The target is the protein GrpE from Balneolaceae, possibly just one domain of it, with this sequence: MSKNEDKQVVDEREETLQETDDTELLKEQQELINEKMQQIEELKDEIQTVKETQLRKAAEMENMRKRLERERKLTFENAKRNAVEAFLPVNDDLRRTLKAMEEAEAEPVYLDGIQMVANKFDDVLQRYGVERIDEDGVPFDVDLHDAMLRQKSEDDSVESGTVLQVLENGYRIGDKTIRHAKVIVSE

The starting design is a 66-residue minibinder: SEDFEDLTEDEREELEEEELEEFLEMMREYFGKALERLKIYEKKTGGDNPELAAVIKSMEKLLELL

The predicted pose of the binder on its target:
Amino acid sequence: MSKNEDKQVVDEREETLQETDDTELLKEQQELINEKMQQIEELKDEIQTVKETQLRKAAEMENMRKRLERERKLTFENAKRNAVEAFLPVNDDLRRTLKAMEEAEAEPVYLDGIQMVANKFDDVLQRYGVERIDEDGVPFDVDLHDAMLRQKSEDDSVESGTVLQVLENGYRIGDKTIRHAKVIVSE
Amino acid sequence: SEDFEDLTEDEREELEEEELEEFLEMMREYFGKALERLKIYEKKTGGDNPELAAVIKSMEKLLELL
């Protein structure tokens, strides 16, 4: 009966192989369909992620554009202030030279030409809203003044912390001080 | 009422750059003229004024940076 079992097993195997061939082909097609459907779902998720990333990047770029615009405006104002800061010491030297030339009785042709330049510089400062800090008799203000020396006032009515004398003019644009005035302050 | 200009971002930036350039050009012109006059005065007075020479040098340095 061993041979019949072998034959019966072989026959079941041939019929199973034929049904298995048809069933296995359908299984392989269904597995391929499932793989393709999973790939489609993964691609849909990837597309959604890319869309969300693109939207977020667009918002970030707009915020960066707005920040760069604000920084450029601040850079312009800082460049103007820095230029004024660079010119101020030289203008101080020019005014001191003009005073020395007047004391040396220089000819008017030299004085007038240099005085005209100094006046033009004042006009430019005023045009750009630069104000001079040069008042004495006012309270010392750390935002406006740099105390170079403290001195007792001869006038007892002068309060302590009063600007007695401005040694070097300060300058400001609006609320921002370009250069503090160098002052003598009462004790 | 004012007509608020519809300047583009690029047009506004160019206007700001032009204002700074105009400011620097005016400064360069004015200090350049002052420097020229100081040099003439220095030659006229024999060139024996170290304070004047220092101011001239300082102005030359400033103008070179511009």
């Amino acid at each position: 009966m061993s041979k019949n079992e072998d034959k019966q097993v072989v026959d079941e195997r041939e019929e199973t192989l034929q049904e298995t061939d048809d069933t296995e082909l359908l299984k392989e097609q269904q597995e391929l369909i499932n793989e393709k459907m999973q790939q489609i779902e993964e691609l849909k998720d990837e597309i959604q992620t890319v869309k969300e990333t693109q939207l977020r990047k667009a918002a970030e770029m707009e915020n960066m554009r707005k920040r760069l615009e604000r920084e450029r405006k601040l850079t312009f104002e800082n460049a103007k202030r820095n230029a004024v800061e660079a010119f101020l010491p030289v203008n101080d030297d020019l005014r001191r030279t003009l005073k020395a030339m007047e004391e040396a009785e220089a000819e008017p042709v030299y004085l007038d030409g240099i005085q005209m330049v100094a006046n033009k510089f004042d006009d430019v400062l005023q045009r750009y809203g630069v104000e001079r800090i040069d008042e004495d008799g006012v309270p010392f203000d750390v935002d406006l003044h740099d105390a170079m020396l403290r001195q007792k006032s001869e006038d007892d009515s002068v309060e302590s912390g009063t600007v007695l004398q401005v040694l070097e003019n300060g300058y400001r644009i609006g609320d921002k001080t370009i250069r503090h005035a160098k002052v003598i302050v009462s004790e | 009422s004012e007509d608020f200009e519809d300047l583009t971002e690029d047009e506004r930036e160019e206007l700001e750059e032009e204002e700074l350039e105009e400011f620097l050009e005016m400064m360069r012109e004015y200090f350049g003229k002052a420097l020229e006059r100081l040099k003439i005065y220095e030659k006229k007075t024999g060139g024996d004024n170290p304070e004047l020479a220092a101011v001239i040098k300082s102005m030359e340095k400033l103008l070179e940076l511009l």

All structures here are computed, and every change in binding is a prediction rather than a measurement.

The binder lays its long second helix along a mostly helical site. At one end, its E9 and R12 form salt bridges with the target's R65 and E69. In the middle, its F23, M27 and F31 cover a hydrophobic patch that includes the target's F87, F121 and V124, and farther along its Y41 reaches the target's M101 and Y110. The third helix runs alongside, meeting the target's A86, F87, V90 and D93. Each candidate is made from the best design so far and compared with it.

Q: In the binder's second helix, F23 rests on the target's V84, V124 and Y128, and A34 on its L94 and V117. What do F23V and A34F do together?

A: The candidate is predicted to bind far more weakly, and no reliable complex emerges. Valine may leave a gap while phenylalanine crowds a tight spot, but the two effects cannot be separated.

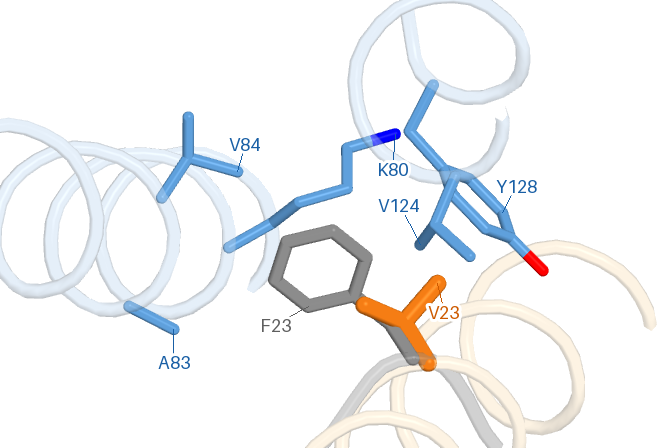
F23V beside the target's V84, V124 and Y128, with the old side chain gray, the new one orange and target residues blue. These views use one predicted model apiece and draw its polar contacts as dashes; the text counts only contacts that most of the models share.

Q: L62, in the binder's third helix, touches the target's A86, F87 and V90. How does L62I fare?

A: The predicted effect is negative. Isoleucine keeps only V90. It is just as hydrophobic, but it branches closer to the backbone, which probably suits this surface less well.

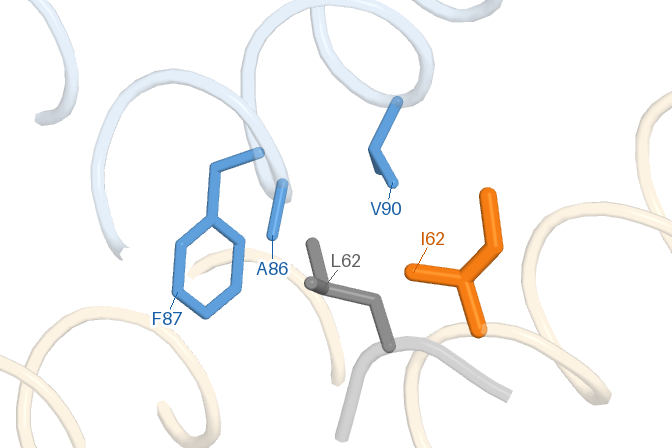
L62I with the target's A86, F87 and V90.

Q: The binder's M26, in the second helix, leans on the target's V124. What follows from M26R?

A: Binding is predicted to weaken. Arginine gives up V124 and sits near the target's R127, so a hydrophobic contact seems to be traded for repulsion between positive charges.

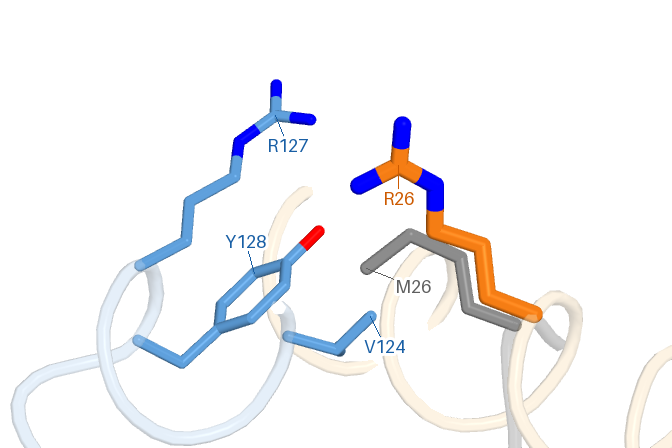
M26R near the target's V124, R127 and Y128.

Q: Early in the binder's second helix, E9 pairs with the target's R65 but lies near its like-charged E69. Late in that helix, Y41 contacts the target's M101, A106 and Y110. What about E9N with Y41D?

A: The predicted effect is strongly negative, with no dependable placement of the binder. Swapping a broad ring for a short acid among nonpolar neighbours is a plausible cause, though the lost charge at 9 could contribute.

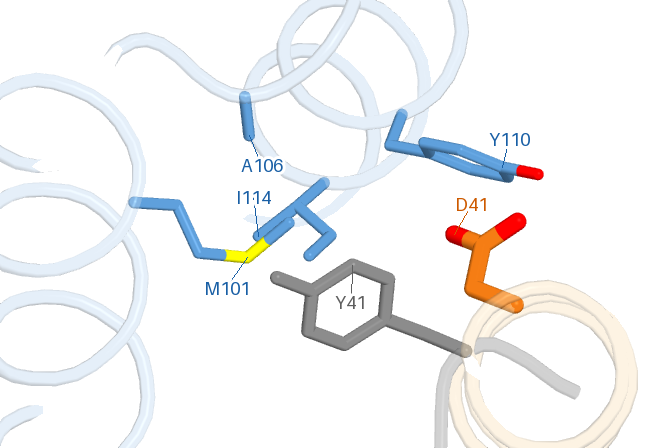
Y41D among the target's M101, A106, Y110 and I114.

Q: What happens with F23L and A34G, where the binder's F23 meets the target's V84, V124 and Y128, and its A34 meets L94 and V117?

A: Much weaker binding is predicted, and the binder's position is uncertain. Both replacements remove hydrophobic surface, and glycine also tends to loosen a helix.

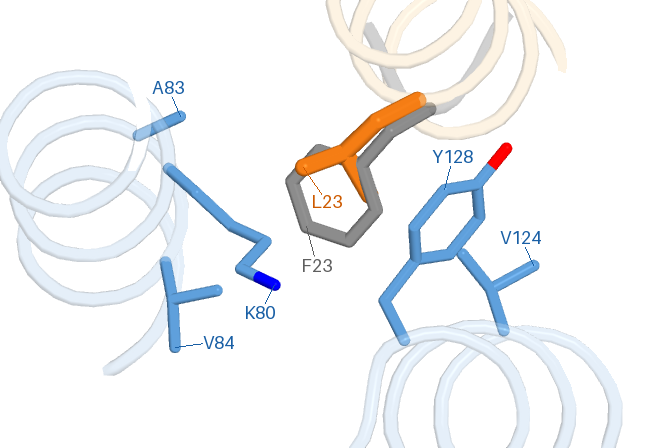
F23L with the target's V84, V124 and Y128.

Q: The binder's E9 pairs with the target's R65, and its L20, also in the second helix, lies against the target's F76, A79 and K80. How do E9D and L20Q fare?

A: This candidate is predicted to bind more weakly. Aspartate keeps the salt bridge and remains near E69, whereas glutamine only grazes F76 and A79. That suggests the loss comes from the polar residue at 20, though it is not tested alone.

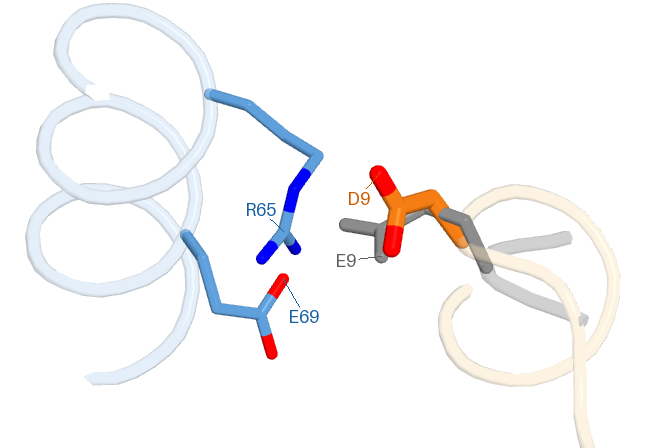
E9D near the target's R65 and E69.

Q: And if the same two binder residues are replaced by E9P and L20F?

A: The prediction is essentially unchanged, so neither is kept. Proline loses the salt bridge and just brushes the target's E69, while phenylalanine holds the target's A79 and K80. The salt bridge may be dispensable, and position 20 may mainly need something hydrophobic.

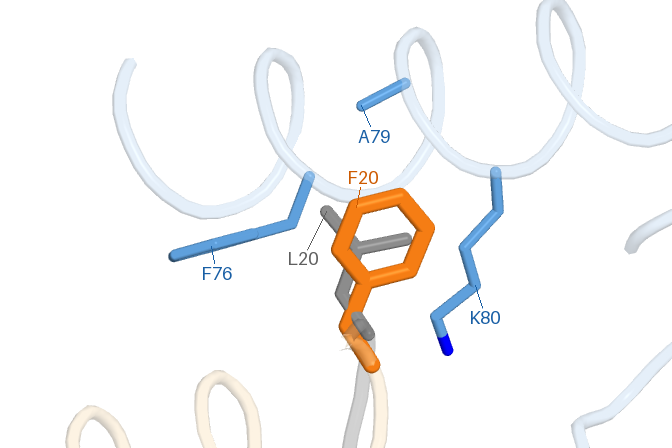
L20F beside the target's F76, A79 and K80.

Q: E13, in the binder's second helix, lies along the target's R72. What does E13W bring?

A: The predicted effect is neutral, and E13 stays. Tryptophan touches both R72 and the target's F76, but the added contact brings no evident benefit.

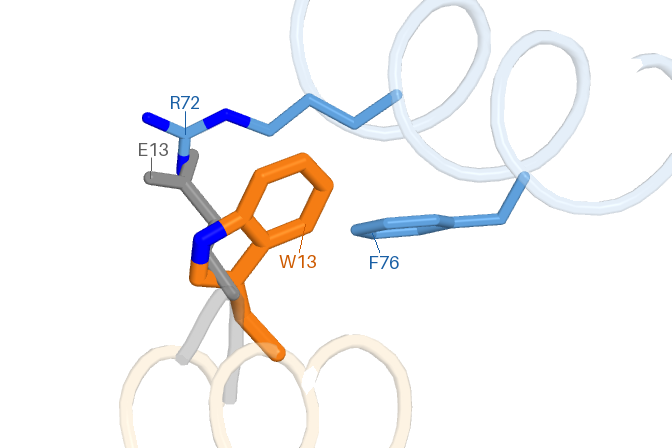
E13W with the target's R72 and F76.

Q: Farther along that helix, the binder's R37 touches the target's G113 and I114, and its L38 also meets I114. What comes of R37S and L38Q?

A: The design is predicted to bind far more weakly and has no convincing bound arrangement. A shorter side chain at 37 and a polar one at 38 probably leave I114 poorly covered.

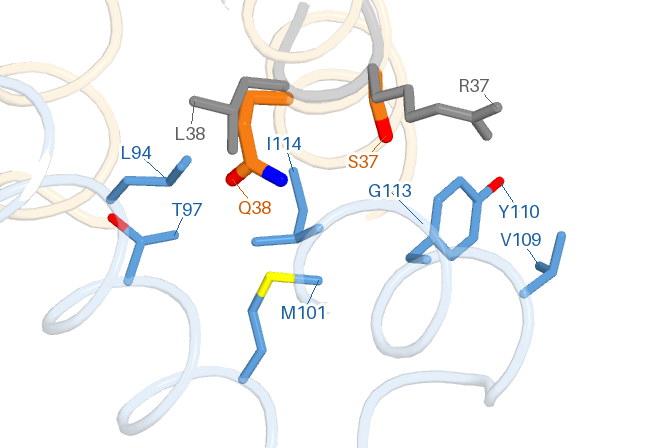
R37S and L38Q facing the target's L94, G113 and I114.

Q: L66, the binder's terminal residue, sits beyond the third helix against the target's F87. What does L66H do?

A: The candidate is predicted to bind more tightly and becomes the best design so far. Histidine still touches F87. A more polar ring might suit a chain end, but the contacts do not explain the gain.

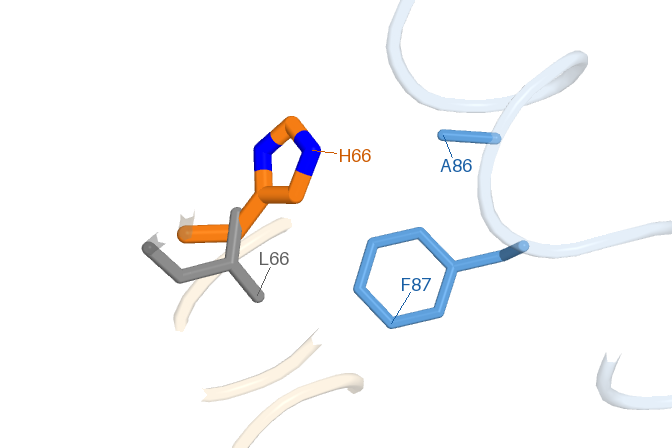
L66H beside the target's A86 and F87.

Q: With H66 in place, the binder's F23 contacts the target's V84, V124, L125 and Y128. Its F31, in the same helix, contacts the target's F87, V90, N91 and F121. How do F23L and F31Y fare?

A: The predicted effect is negative, though the complex holds together. Leucine reaches only the target's K80 and Y128. Tyrosine keeps the old contacts and adds hydrogen bonds to the backbone of F87 and N91, and the binder's L24 picks up the target's A83. Lost hydrophobic contact at 23 may outweigh these additions, or burying the hydroxyl may carry its own cost.

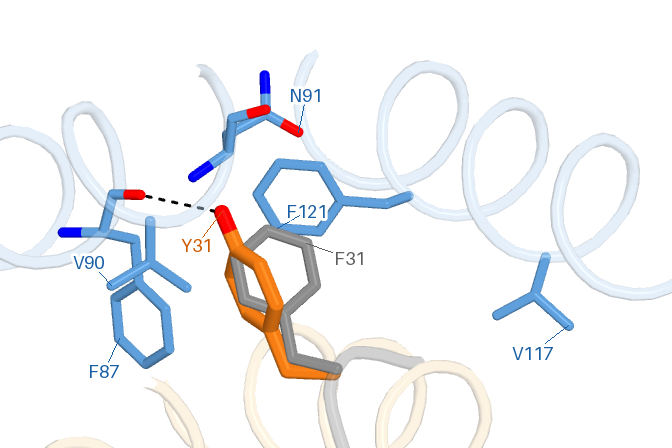
F31Y among the target's F87, V90, N91 and F121.

Q: The binder's E9 now only skims the target's E69, while its L38 still meets the target's I114. What do E9D and L38E do?

A: Predicted binding falls sharply, leaving no trustworthy complex. An earlier candidate with E9D kept its placement, so suspicion falls on the charge at 38. Like glutamine, glutamate is probably too polar for this spot.

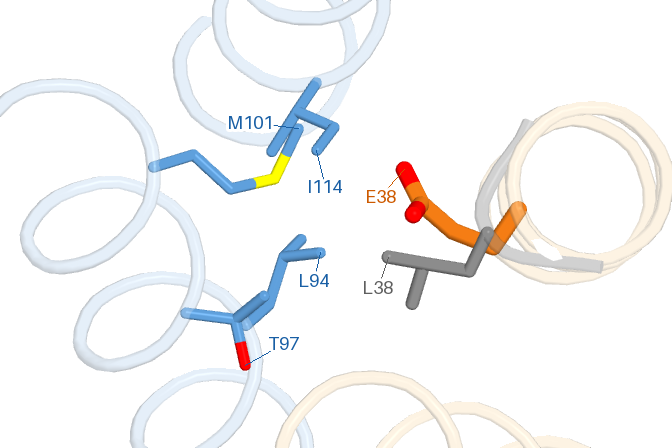
L38E facing the target's L94, T97, M101 and I114.

Q: The binder's F31 sits among the target's F87, V90, N91 and F121, a turn from where its A34 meets the target's L94 and V117. What about F31Y with A34R?

A: The predicted effect is strongly negative, and the binder cannot be placed reliably. Since F31Y appeared earlier in an intact complex, arginine is the likelier cause. Phenylalanine, glycine and arginine at 34 all accompany large losses, suggesting a snug fit for alanine, although each comes with another replacement.

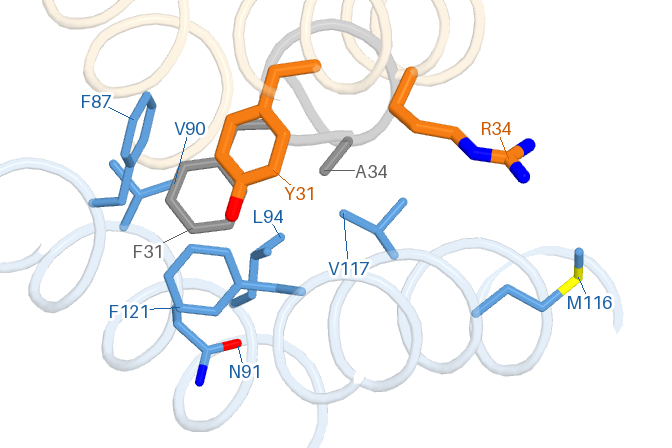
F31Y and A34R near the target's F87, L94, V117 and F121.

Q: E16, in the binder's second helix, touches the target's F76, and its loop residue N49 has no steady target contact. What follows from E16R and N49M?

A: Tighter binding is predicted, and both are carried forward. Arginine lies against the target's K73 and F76, while methionine reaches its A100 and M101. The binder's D10 also gains a salt bridge to the target's R72, though its A34 loses the target's L94. The new hydrophobic contact from the loop is a plausible explanation, but either replacement could be responsible.

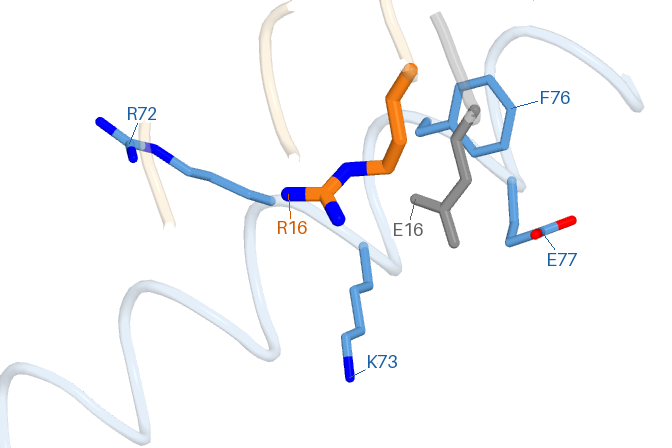
E16R beside the target's R72, K73, F76 and E77.

Q: Y30, in the binder's second helix, rests on the target's K120 and V124, and M59, in the third, on the target's V90. How do Y30V and M59A fare?

A: The predicted effect is positive, so both join the best design so far. Valine touches the target's K120 and F121, and alanine hardly reaches V90. The binder's F23 and L24 gain the target's F87 and its M27 gains L125, while its R37 loses the target's I114. Trimming bulk may let the hydrophobic core settle closer, though neither replacement can be credited alone.

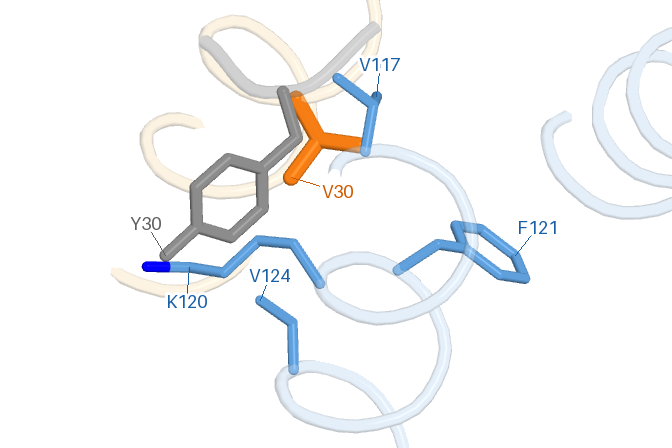
Y30V with the target's V117, K120, F121 and V124.

Q: V55, in the binder's third helix, contacts the target's D93, L94 and T97. What does V55L do?

A: The candidate is predicted to bind more weakly. Leucine keeps the same neighbours, but the binder's F23 and L24 lose the target's F87, and its R37 loses the target's V117. The larger side chain may prop the surfaces apart.

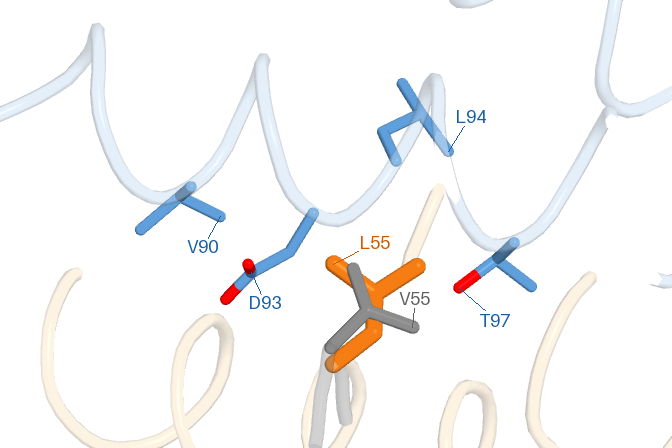
V55L against the target's D93, L94 and T97.

Q: The binder's E9 now touches the target's E69 and R72, forming a salt bridge with the latter. What comes of E9L?

A: Predicted binding stays about level, and E9 is retained. Leucine lies against the target's R65 and E69, and the binder's R16 gains a salt bridge to E69. As with proline, removing this charge seems to cost little, perhaps because attraction and repulsion largely cancel here.

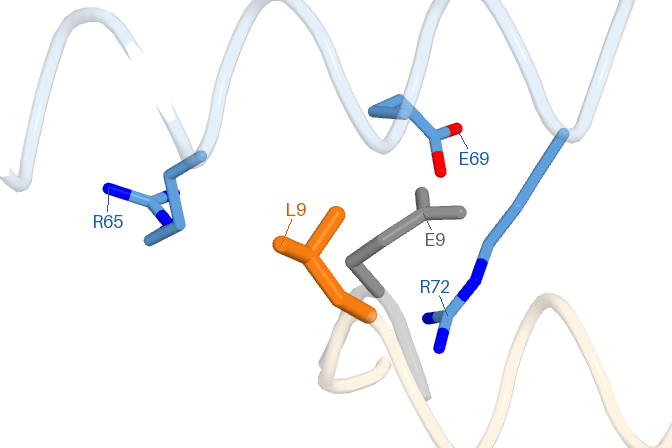
E9L near the target's R65, E69 and R72.

The best design overall carries E16R, Y30V, N49M, M59A and L66H: SEDFEDLTEDEREELREEELEEFLEMMREVFGKALERLKIYEKKTGGDMPELAAVIKSAEKLLELH

It is predicted to bind far more tightly than the start, with a confidently modelled interface, although H66 no longer makes a steady target contact.

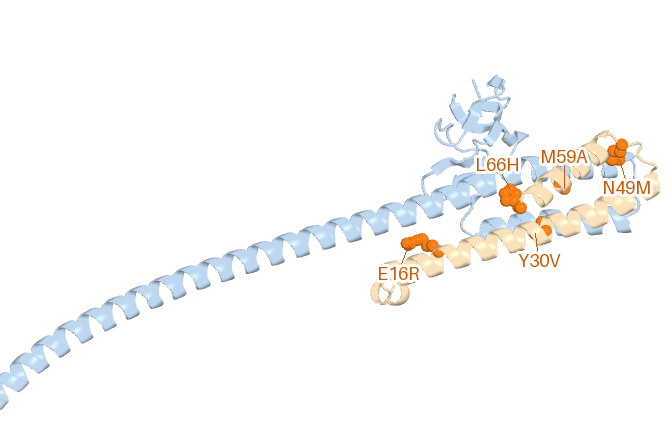
The final complex, with the target pale blue, the binder pale orange and side chains that differ from the start as orange spheres.

The predictions favor a closely fitted hydrophobic face. Binder positions F23, M26, M27 and F31 carry its centre, around the target's F87, F121, V124 and Y128. Beside them, the preference appears to be for a hydrophobic residue at binder position 20, alanine at 34, leucine at 38 and a large ring at 41, while the third helix does better with V55 and L62 than with their close relatives. Smaller residues at 30 and 59 are favored as a pair, as are arginine at 16 and methionine at 49, and histidine is favored over leucine at 66. Positions 9 and 13 look tolerant. The predictions argue against a positive charge near the target's R127, polar or charged residues at binder positions 20, 38 and 41, shrinking F23, and extra bulk at 34 or 55.